Researcher: This site on a CSD domain-containing protein from Vibrio mixes exposed aromatic rings with charged side chains. How does a nanobody cover the greasy parts while satisfying their polar neighbours?

The target is: MSVLGKIIDLDAKHGYGFIEDESSDDKVFFHVRDMRAYASEAHINELVEFDVEADMYGCRIALNISPTVMK

The starting nanobody is: QVQLVESGGGLVQAGGSLRLSCAASGFTDGIMRMAWFRRAPGKEREFVAAIFVYFEYTFYTDSVKGRFTISRDHAKNTVSLQMNSLRPEDTAVYYCAANTEFSGPPSPPEYWGQGTRVTVSA

The predicted pose of the binder on its target:
């Protein structure tokens, strides 16, 4: 199930960051390797669509991340 | 070489507080996340709290939210767990853990300390 959010933090050197989930206050972890679109690079404030999985540490993780134009 | 060393465990009465510390050394590639896990007698090791080091986002298991606070000391590459309003069910060996992996979903912790015992008496 796809979720919408905005990239709010990015450590470009280490290739990871956090997305603010539009539907909740939770931060969602992502790694740039999980971004699908080759025409898009991760940027702060980028709107994205993604799948969510929970890890064993109570952290939500974004997968299959694509840029989106929907707001 | 790479080492995580916990300290601060001990005996405390219910309602009391303890502060655990974890000192990390030998991590030349940096640390992405540090965490506390605990193992109560006869139970499996369970997640307690985690902090993503650079952004300082924190995560807690539900049973400790509002009572425990994980924090980082930037100067010493240490992480602390402030444990307030302690209960007998918090009795466990507490383990510091760390990940240096910066790819894909966060994996199980790569590095573990030897643990520090916390006993909460009624």
């Amino acid at each position: 199930m796809s979720v919408l959010g905005k990239i709010i933090d990015l450590d470009a050197k280490h290739g990871y960051g956090f997305i603010e989930d539009e539907s909740s206050d939770d931060k969602v972890f992502f790694h740039v390797r999980d971004m699908r679109a080759y025409a898009s690079e991760a940027h702060i404030n980028e709107l994205v669509e993604f799948d969510v999985e929970a890890d064993m540490y109570g952290c939500r993780i974004a997968l299959n991340i694509s840029p989106t134009v929907m707001k | 070489q790479v080492q995580l060393v916990e300290s601060g465990g001990g005996l405390v009465q219910a309602g009391g507080s303890l502060r655990l510390s974890c000192a990390a050394s030998g991590f030349t590639d940096g640390i992405m996340r540090m965490a506390w896990f605990r193992r109560a007698p006869g139970k499996e090791r369970e997640f307690v709290a985690a902090i993503f080091v650079y952004f300082e986002y924190t995560f807690y298991t539900d049973s400790v939210k509002g009572r425990f606070t994980i924090s980082r000391d930037h100067a010493k590459n240490t992480v602390s767990l402030q444990m307030n309003s302690l209960r007998p069910e918090d009795t466990a060996v507490y383990y510091c853990a760390a990940n240096t992996e910066f790819s894909g979903p966060p994996s199980p912790p790569e590095y573990w300390g030897q643990g520090t015992r916390v006993t909460v008496s009624a």

Modeller: Every structure and outcome here is computed, and no experiment supports the descriptions of binding. Numbering runs sequentially along each chain, without an antibody scheme. Each variant is compared with the parent, the best design so far.

Researcher: What does glycine 30 to serine do in CDR1?

Modeller: Predicted binding is about the same. Neither residue makes lasting contact with the target, so the added hydroxyl has no evident partner there. The parent keeps glycine.

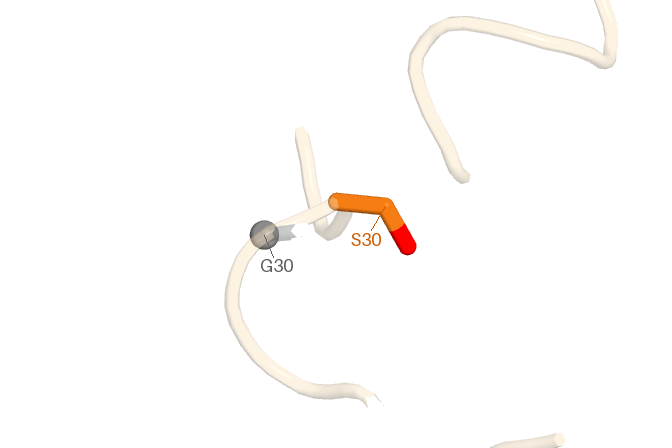
Glycine 30 to serine, with the old residue gray and the new orange; target residues, blue in other close-ups, are too distant to appear. The close-ups each come from a single predicted structure, whose polar contacts are dashed; a bond that most other predictions lack is treated as absent in the text.

Researcher: And proline 109 to phenylalanine, in CDR3?

Modeller: Predicted affinity holds level, and proline stays. Either ring rests against target Tyr57, and the larger one brings no apparent advantage.

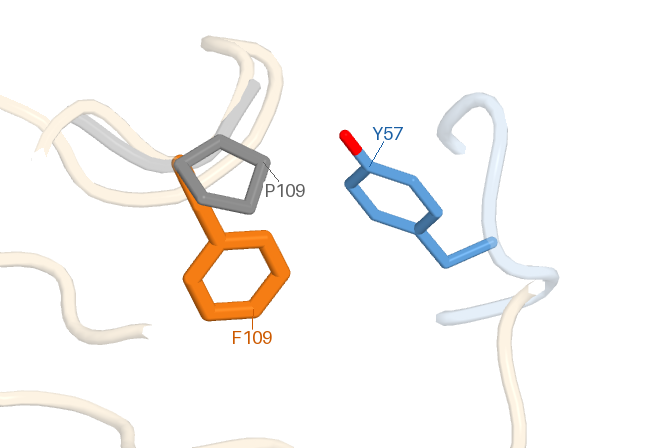
Proline 109 to phenylalanine beside target Tyr57.

Researcher: What about methionine 34 to valine, in CDR1?

Modeller: The variant roughly ties with the parent, so the edit is dropped. Neither side chain engages the target steadily.

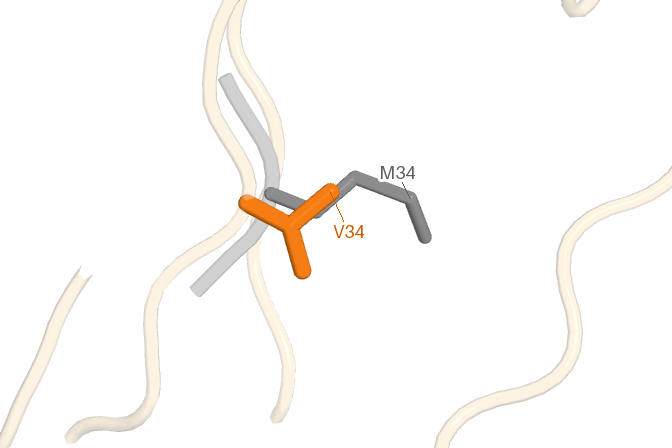
Methionine 34 to valine, with no target residue near enough to show.

Researcher: How does proline 105 to isoleucine fare in CDR3?

Modeller: Predicted binding is stronger, and this becomes the parent. Proline only grazes target Leu63, whereas isoleucine settles against both Ile61 and Leu63. Covering that aliphatic patch plausibly outweighs the accompanying loss of a salt bridge between binder Arg33 and target Asp55.

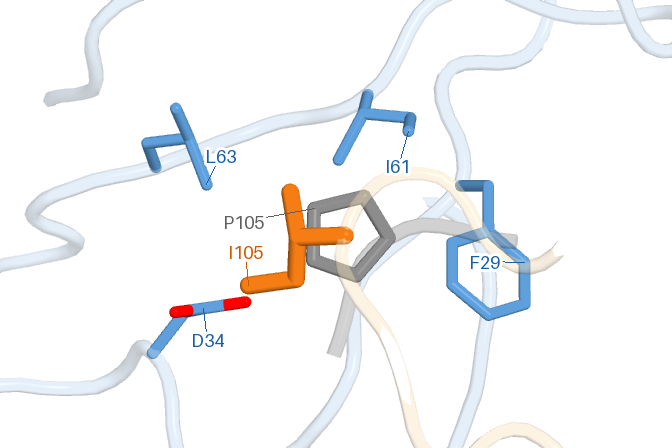
Proline 105 to isoleucine among target Phe29, Asp34, Ile61 and Leu63.

Researcher: Back in CDR1, what comes of methionine 32 to leucine?

Modeller: Predicted affinity rises, and the edit is carried forward. Both residues touch target His14 and Tyr16, so the contacts alone don't explain the gain. Leucine is less flexible and may cost less to hold in place.

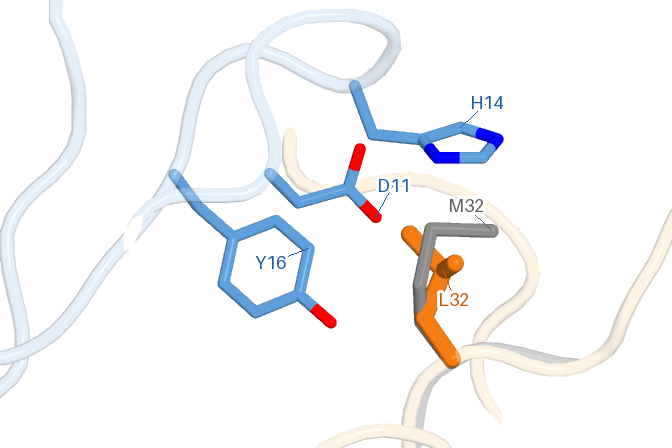
Methionine 32 to leucine near target Asp11, His14 and Tyr16.

Researcher: And leucine 32 to serine?

Modeller: The modelled interaction gets much weaker. Serine gives up leucine's contacts with target His14 and Tyr16, probably because it is too short and polar to cover those rings. Leucine stays.

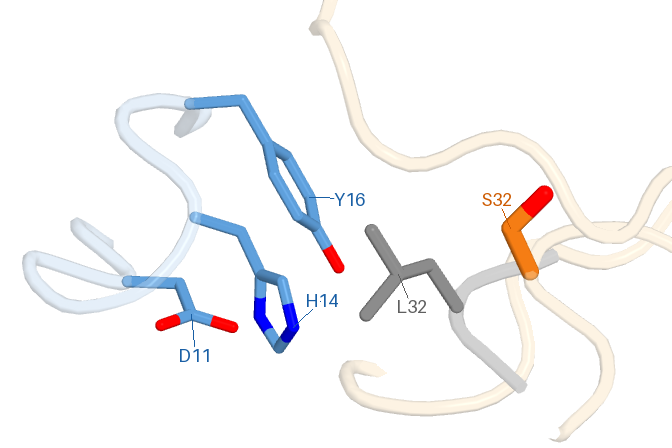
Leucine 32 to serine near target Asp11, His14 and Tyr16.

Researcher: In the binder's CDR2, what does tyrosine 57 to phenylalanine do?

Modeller: Predicted affinity falls sharply, so tyrosine remains. The ring still lies against target Asp9, Phe18 and Lys27, but without the hydroxyl it has no hydrogen bond to Asp9. That likely leaves a partly covered carboxylate short of a partner.

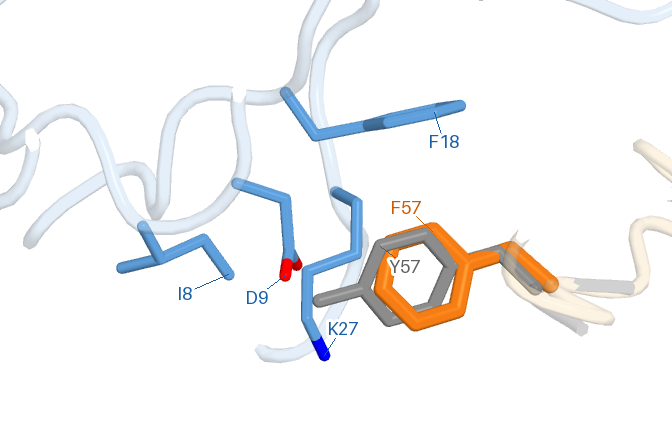
Binder tyrosine 57 to phenylalanine with target Ile8, Asp9, Phe18 and Lys27.

Researcher: What happens with phenylalanine 102 to glutamine, in CDR3?

Modeller: It is inferior by the score and is set aside. Phenylalanine meets target Tyr16 and Phe29 and makes a backbone hydrogen bond to His31. Glutamine holds none of these, suggesting that a flexible amide suits this aromatic surface poorly.

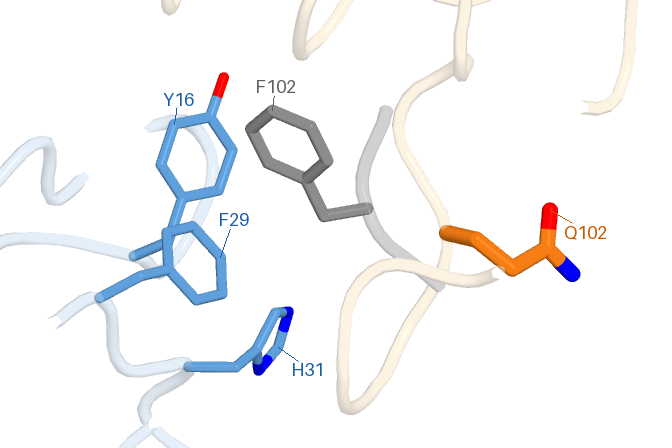
Phenylalanine 102 to glutamine beside target Tyr16, Phe29 and His31.

Researcher: And phenylalanine 102 to leucine?

Modeller: Predicted binding is weaker, and the parent stands. Leucine still reaches target Phe29 but loses Tyr16 and the hydrogen bond to His31. Hydrophobicity alone seems insufficient here.

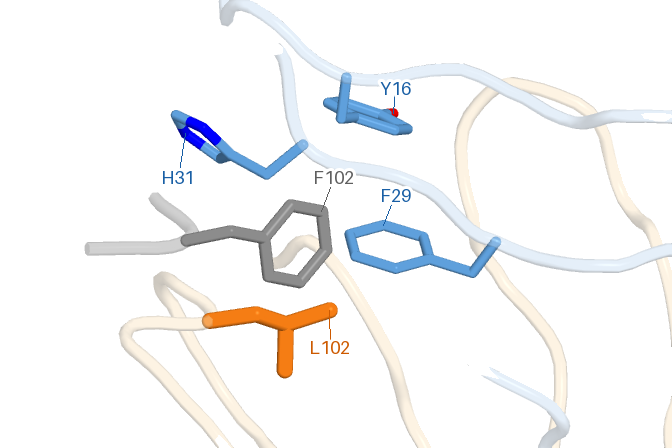
Phenylalanine 102 to leucine beside target Tyr16, Phe29 and His31.

Researcher: What about phenylalanine 55 to isoleucine, in CDR2?

Modeller: The modelled interaction gets far weaker, so phenylalanine is retained. Its ring spans target Asp9, Leu10, Asp11, Tyr16 and Phe18. Isoleucine misses Leu10, and binder Phe102 also loses touch with target Phe29. A flat ring probably fits across these strands more closely than a branched chain.

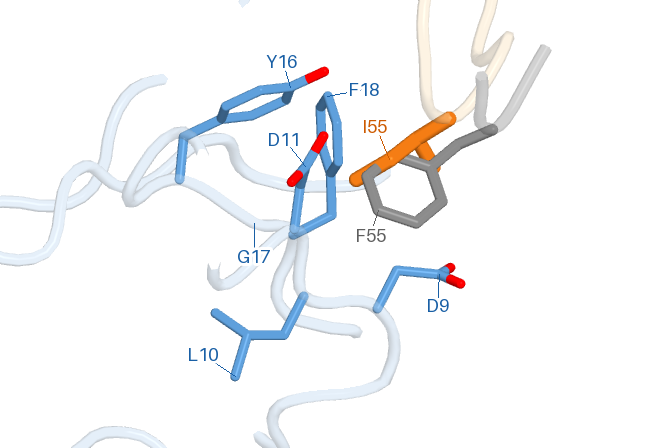
Phenylalanine 55 to isoleucine with target Asp9, Leu10, Asp11, Tyr16 and Phe18.

Researcher: How does phenylalanine 102 to tyrosine compare?

Modeller: It is about equal by the score, and the parent is unchanged. Tyrosine loses target Tyr16 and the backbone hydrogen bond, but lies against Phe29, His31, Arg33 and Ile61. An aromatic ring appears to matter more than one exact set of partners.

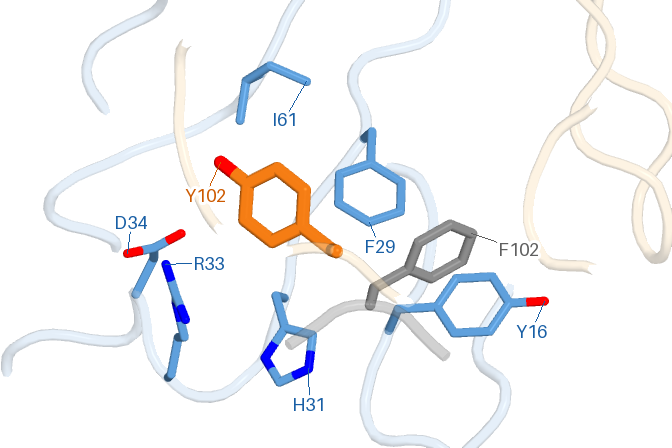
Phenylalanine 102 to tyrosine among target Tyr16, Phe29, His31, Arg33 and Ile61.

Researcher: And leucine 32 to asparagine, in CDR1?

Modeller: Predicted affinity falls steeply, so leucine stays. Asparagine loses target His14 and only brushes Tyr16. Since it is close to leucine in size, this points to a need for a nonpolar side chain, consistent with the serine result.

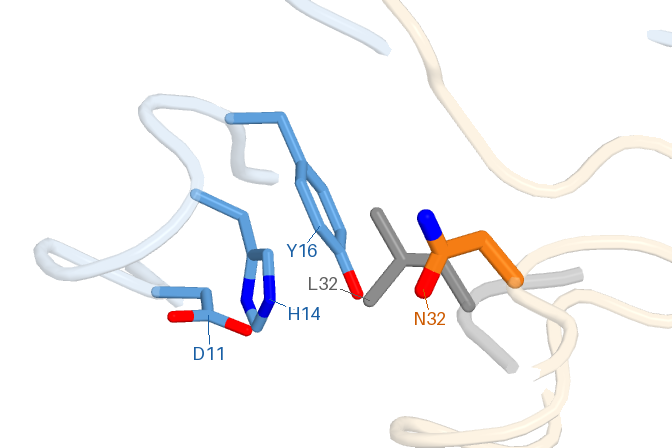
Leucine 32 to asparagine near target Asp11, His14 and Tyr16.

Researcher: What does proline 106 to asparagine do in CDR3?

Modeller: The modelled interaction gets stronger, making this the new parent. Local contacts don't explain it: proline leans on target Tyr57, while asparagine merely skims Met56. Elsewhere, binder Leu32, Arg33 and Ala35 gain contacts with target Phe29, Cys59 and Tyr57, respectively. Removing proline's backbone constraint may let the binder settle differently.

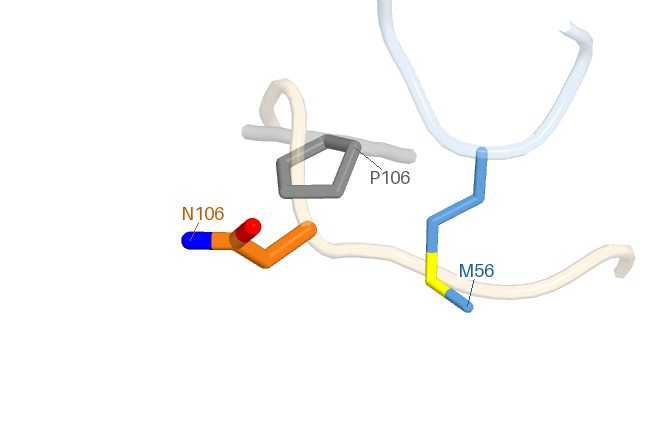
Proline 106 to asparagine near target Met56, with the old binder overlaid on the new pose.

Researcher: What comes of phenylalanine 102 to valine?

Modeller: Predicted binding is much weaker, and the edit is discarded. In this parent, the ring touches target Phe29, His31 and Ile61, and the residue makes a backbone hydrogen bond to target Arg33. Valine sustains none of that, presumably lacking the ring's reach and breadth.

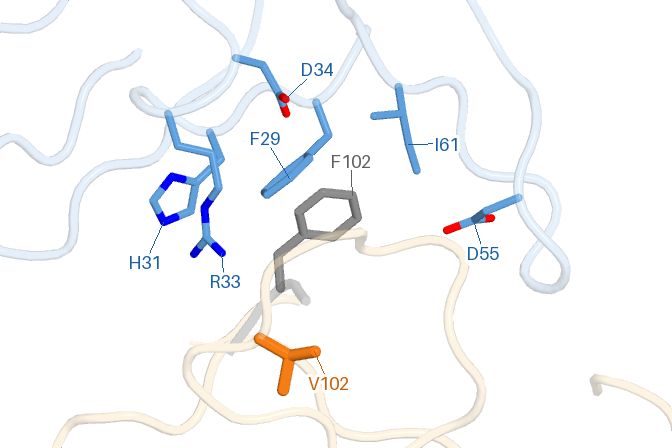
Phenylalanine 102 to valine among target Phe29, His31, Arg33 and Ile61.

Researcher: And binder tyrosine 57 to phenylalanine, on this parent?

Modeller: It is again far inferior by the score, so tyrosine stays. The hydrogen bond to target Asp9 disappears, along with a contact to Ile8. The hydroxyl seems to matter in both backgrounds.

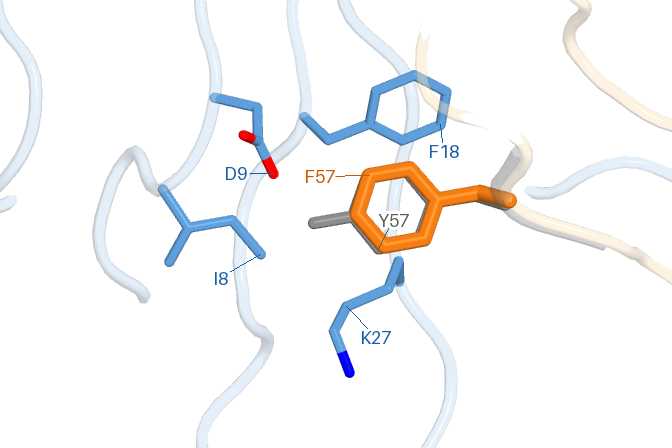
Binder tyrosine 57 to phenylalanine beside target Ile8, Asp9, Phe18 and Lys27.

Researcher: What about alanine 98 to glutamate, at the start of CDR3?

Modeller: Predicted affinity falls a long way, and alanine is kept. Its backbone hydrogen bond to target Tyr57 is lost, and glutamate finds no stable contact in return. A longer, charged side chain may be hard to accommodate without shifting the backbone.

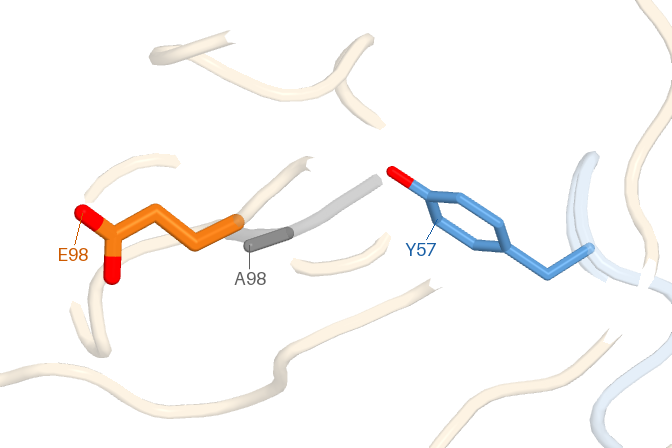
Alanine 98 to glutamate beside target Tyr57.

Researcher: How does binder tyrosine 57 to tryptophan fare?

Modeller: Predicted binding is essentially unchanged, and the parent stands. Tryptophan still touches target Ile8, Phe18 and Lys27 and hydrogen-bonds to Asp9. Its indole NH can donate as tyrosine's hydroxyl does, which supports a need for both a ring and a donor.

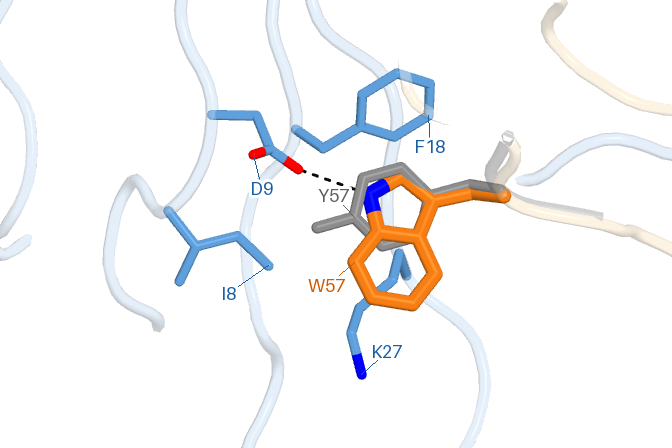
Binder tyrosine 57 to tryptophan with target Ile8, Asp9, Phe18 and Lys27.

Researcher: And isoleucine 105 to leucine, in CDR3?

Modeller: The modelled interaction gets far weaker, so isoleucine remains. It nestles among target Glu53, Asp55, Ile61 and Leu63, and its main chain hydrogen-bonds with that of Met56. Leucine keeps only Ile61 and picks up Phe29. As the two are isomers, the position of the branch probably governs how this loop sits.

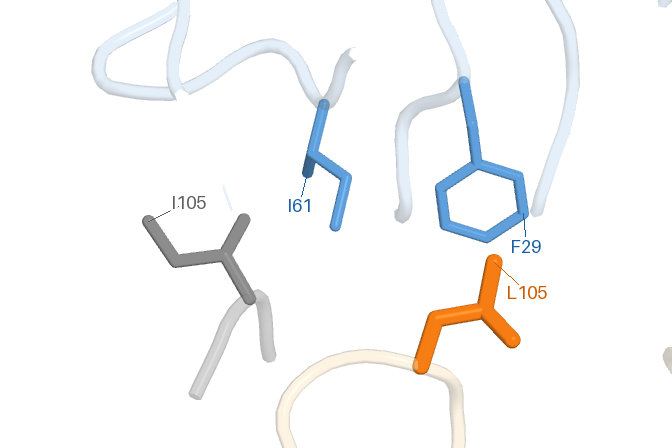
Isoleucine 105 to leucine near target Phe29 and Ile61, with the old binder overlaid on the new pose.

Researcher: What does proline 109 to phenylalanine do on this parent?

Modeller: Predicted binding is much weaker, and proline stays. Both residues touch target Tyr57, but binder Arg33 and Ala35 lose their contacts with that ring, and Arg33 also parts from target Cys59. The same edit is neutral in the starting design, so the rearranged interface may have less room for bulk.

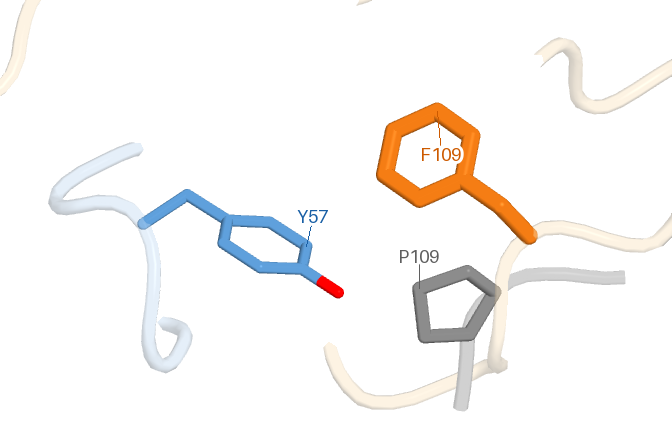
Proline 109 to phenylalanine next to target Tyr57.

Researcher: Which design is best overall?

Modeller: The one combining proline 105 to isoleucine, methionine 32 to leucine and proline 106 to asparagine. It is far superior to the start by the score, and its interface is predicted with confidence.

Its sequence is: QVQLVESGGGLVQAGGSLRLSCAASGFTDGILRMAWFRRAPGKEREFVAAIFVYFEYTFYTDSVKGRFTISRDHAKNTVSLQMNSLRPEDTAVYYCAANTEFSGINSPPEYWGQGTRVTVSA

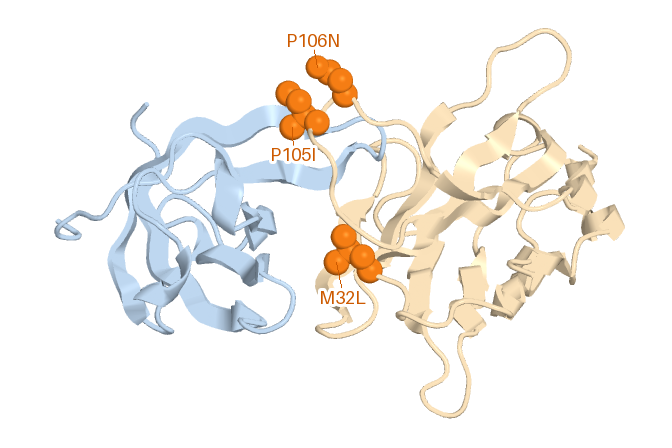
The final complex, with the target pale blue, the binder pale orange and side chains that differ from the start as orange spheres.

Researcher: So what does this target want from a binder?

Modeller: The predictions favor covering its aromatic face with rings and well-fitted aliphatic groups. On the binder, that means phenylalanine at 55, phenylalanine or tyrosine at 102, and nonpolar leucine at 32. Binder position 57 does best with a ring that also donates a hydrogen bond to target Asp9, either tyrosine or tryptophan. In CDR3, they favor isoleucine at 105, against target Ile61 and Leu63, and asparagine over proline at 106.

Target Tyr57 is surrounded by binder residues, including framework Phe37 and Phe47, whose contributions are untested, and compact Ala98 and Pro109. The predictions argue against glutamate at 98 or, in the final interface, a bulky ring at 109. They also disfavor polar residues at 32, giving up the ring at 55 or 102, removing the donor at 57, and assuming leucine can stand in for isoleucine at 105.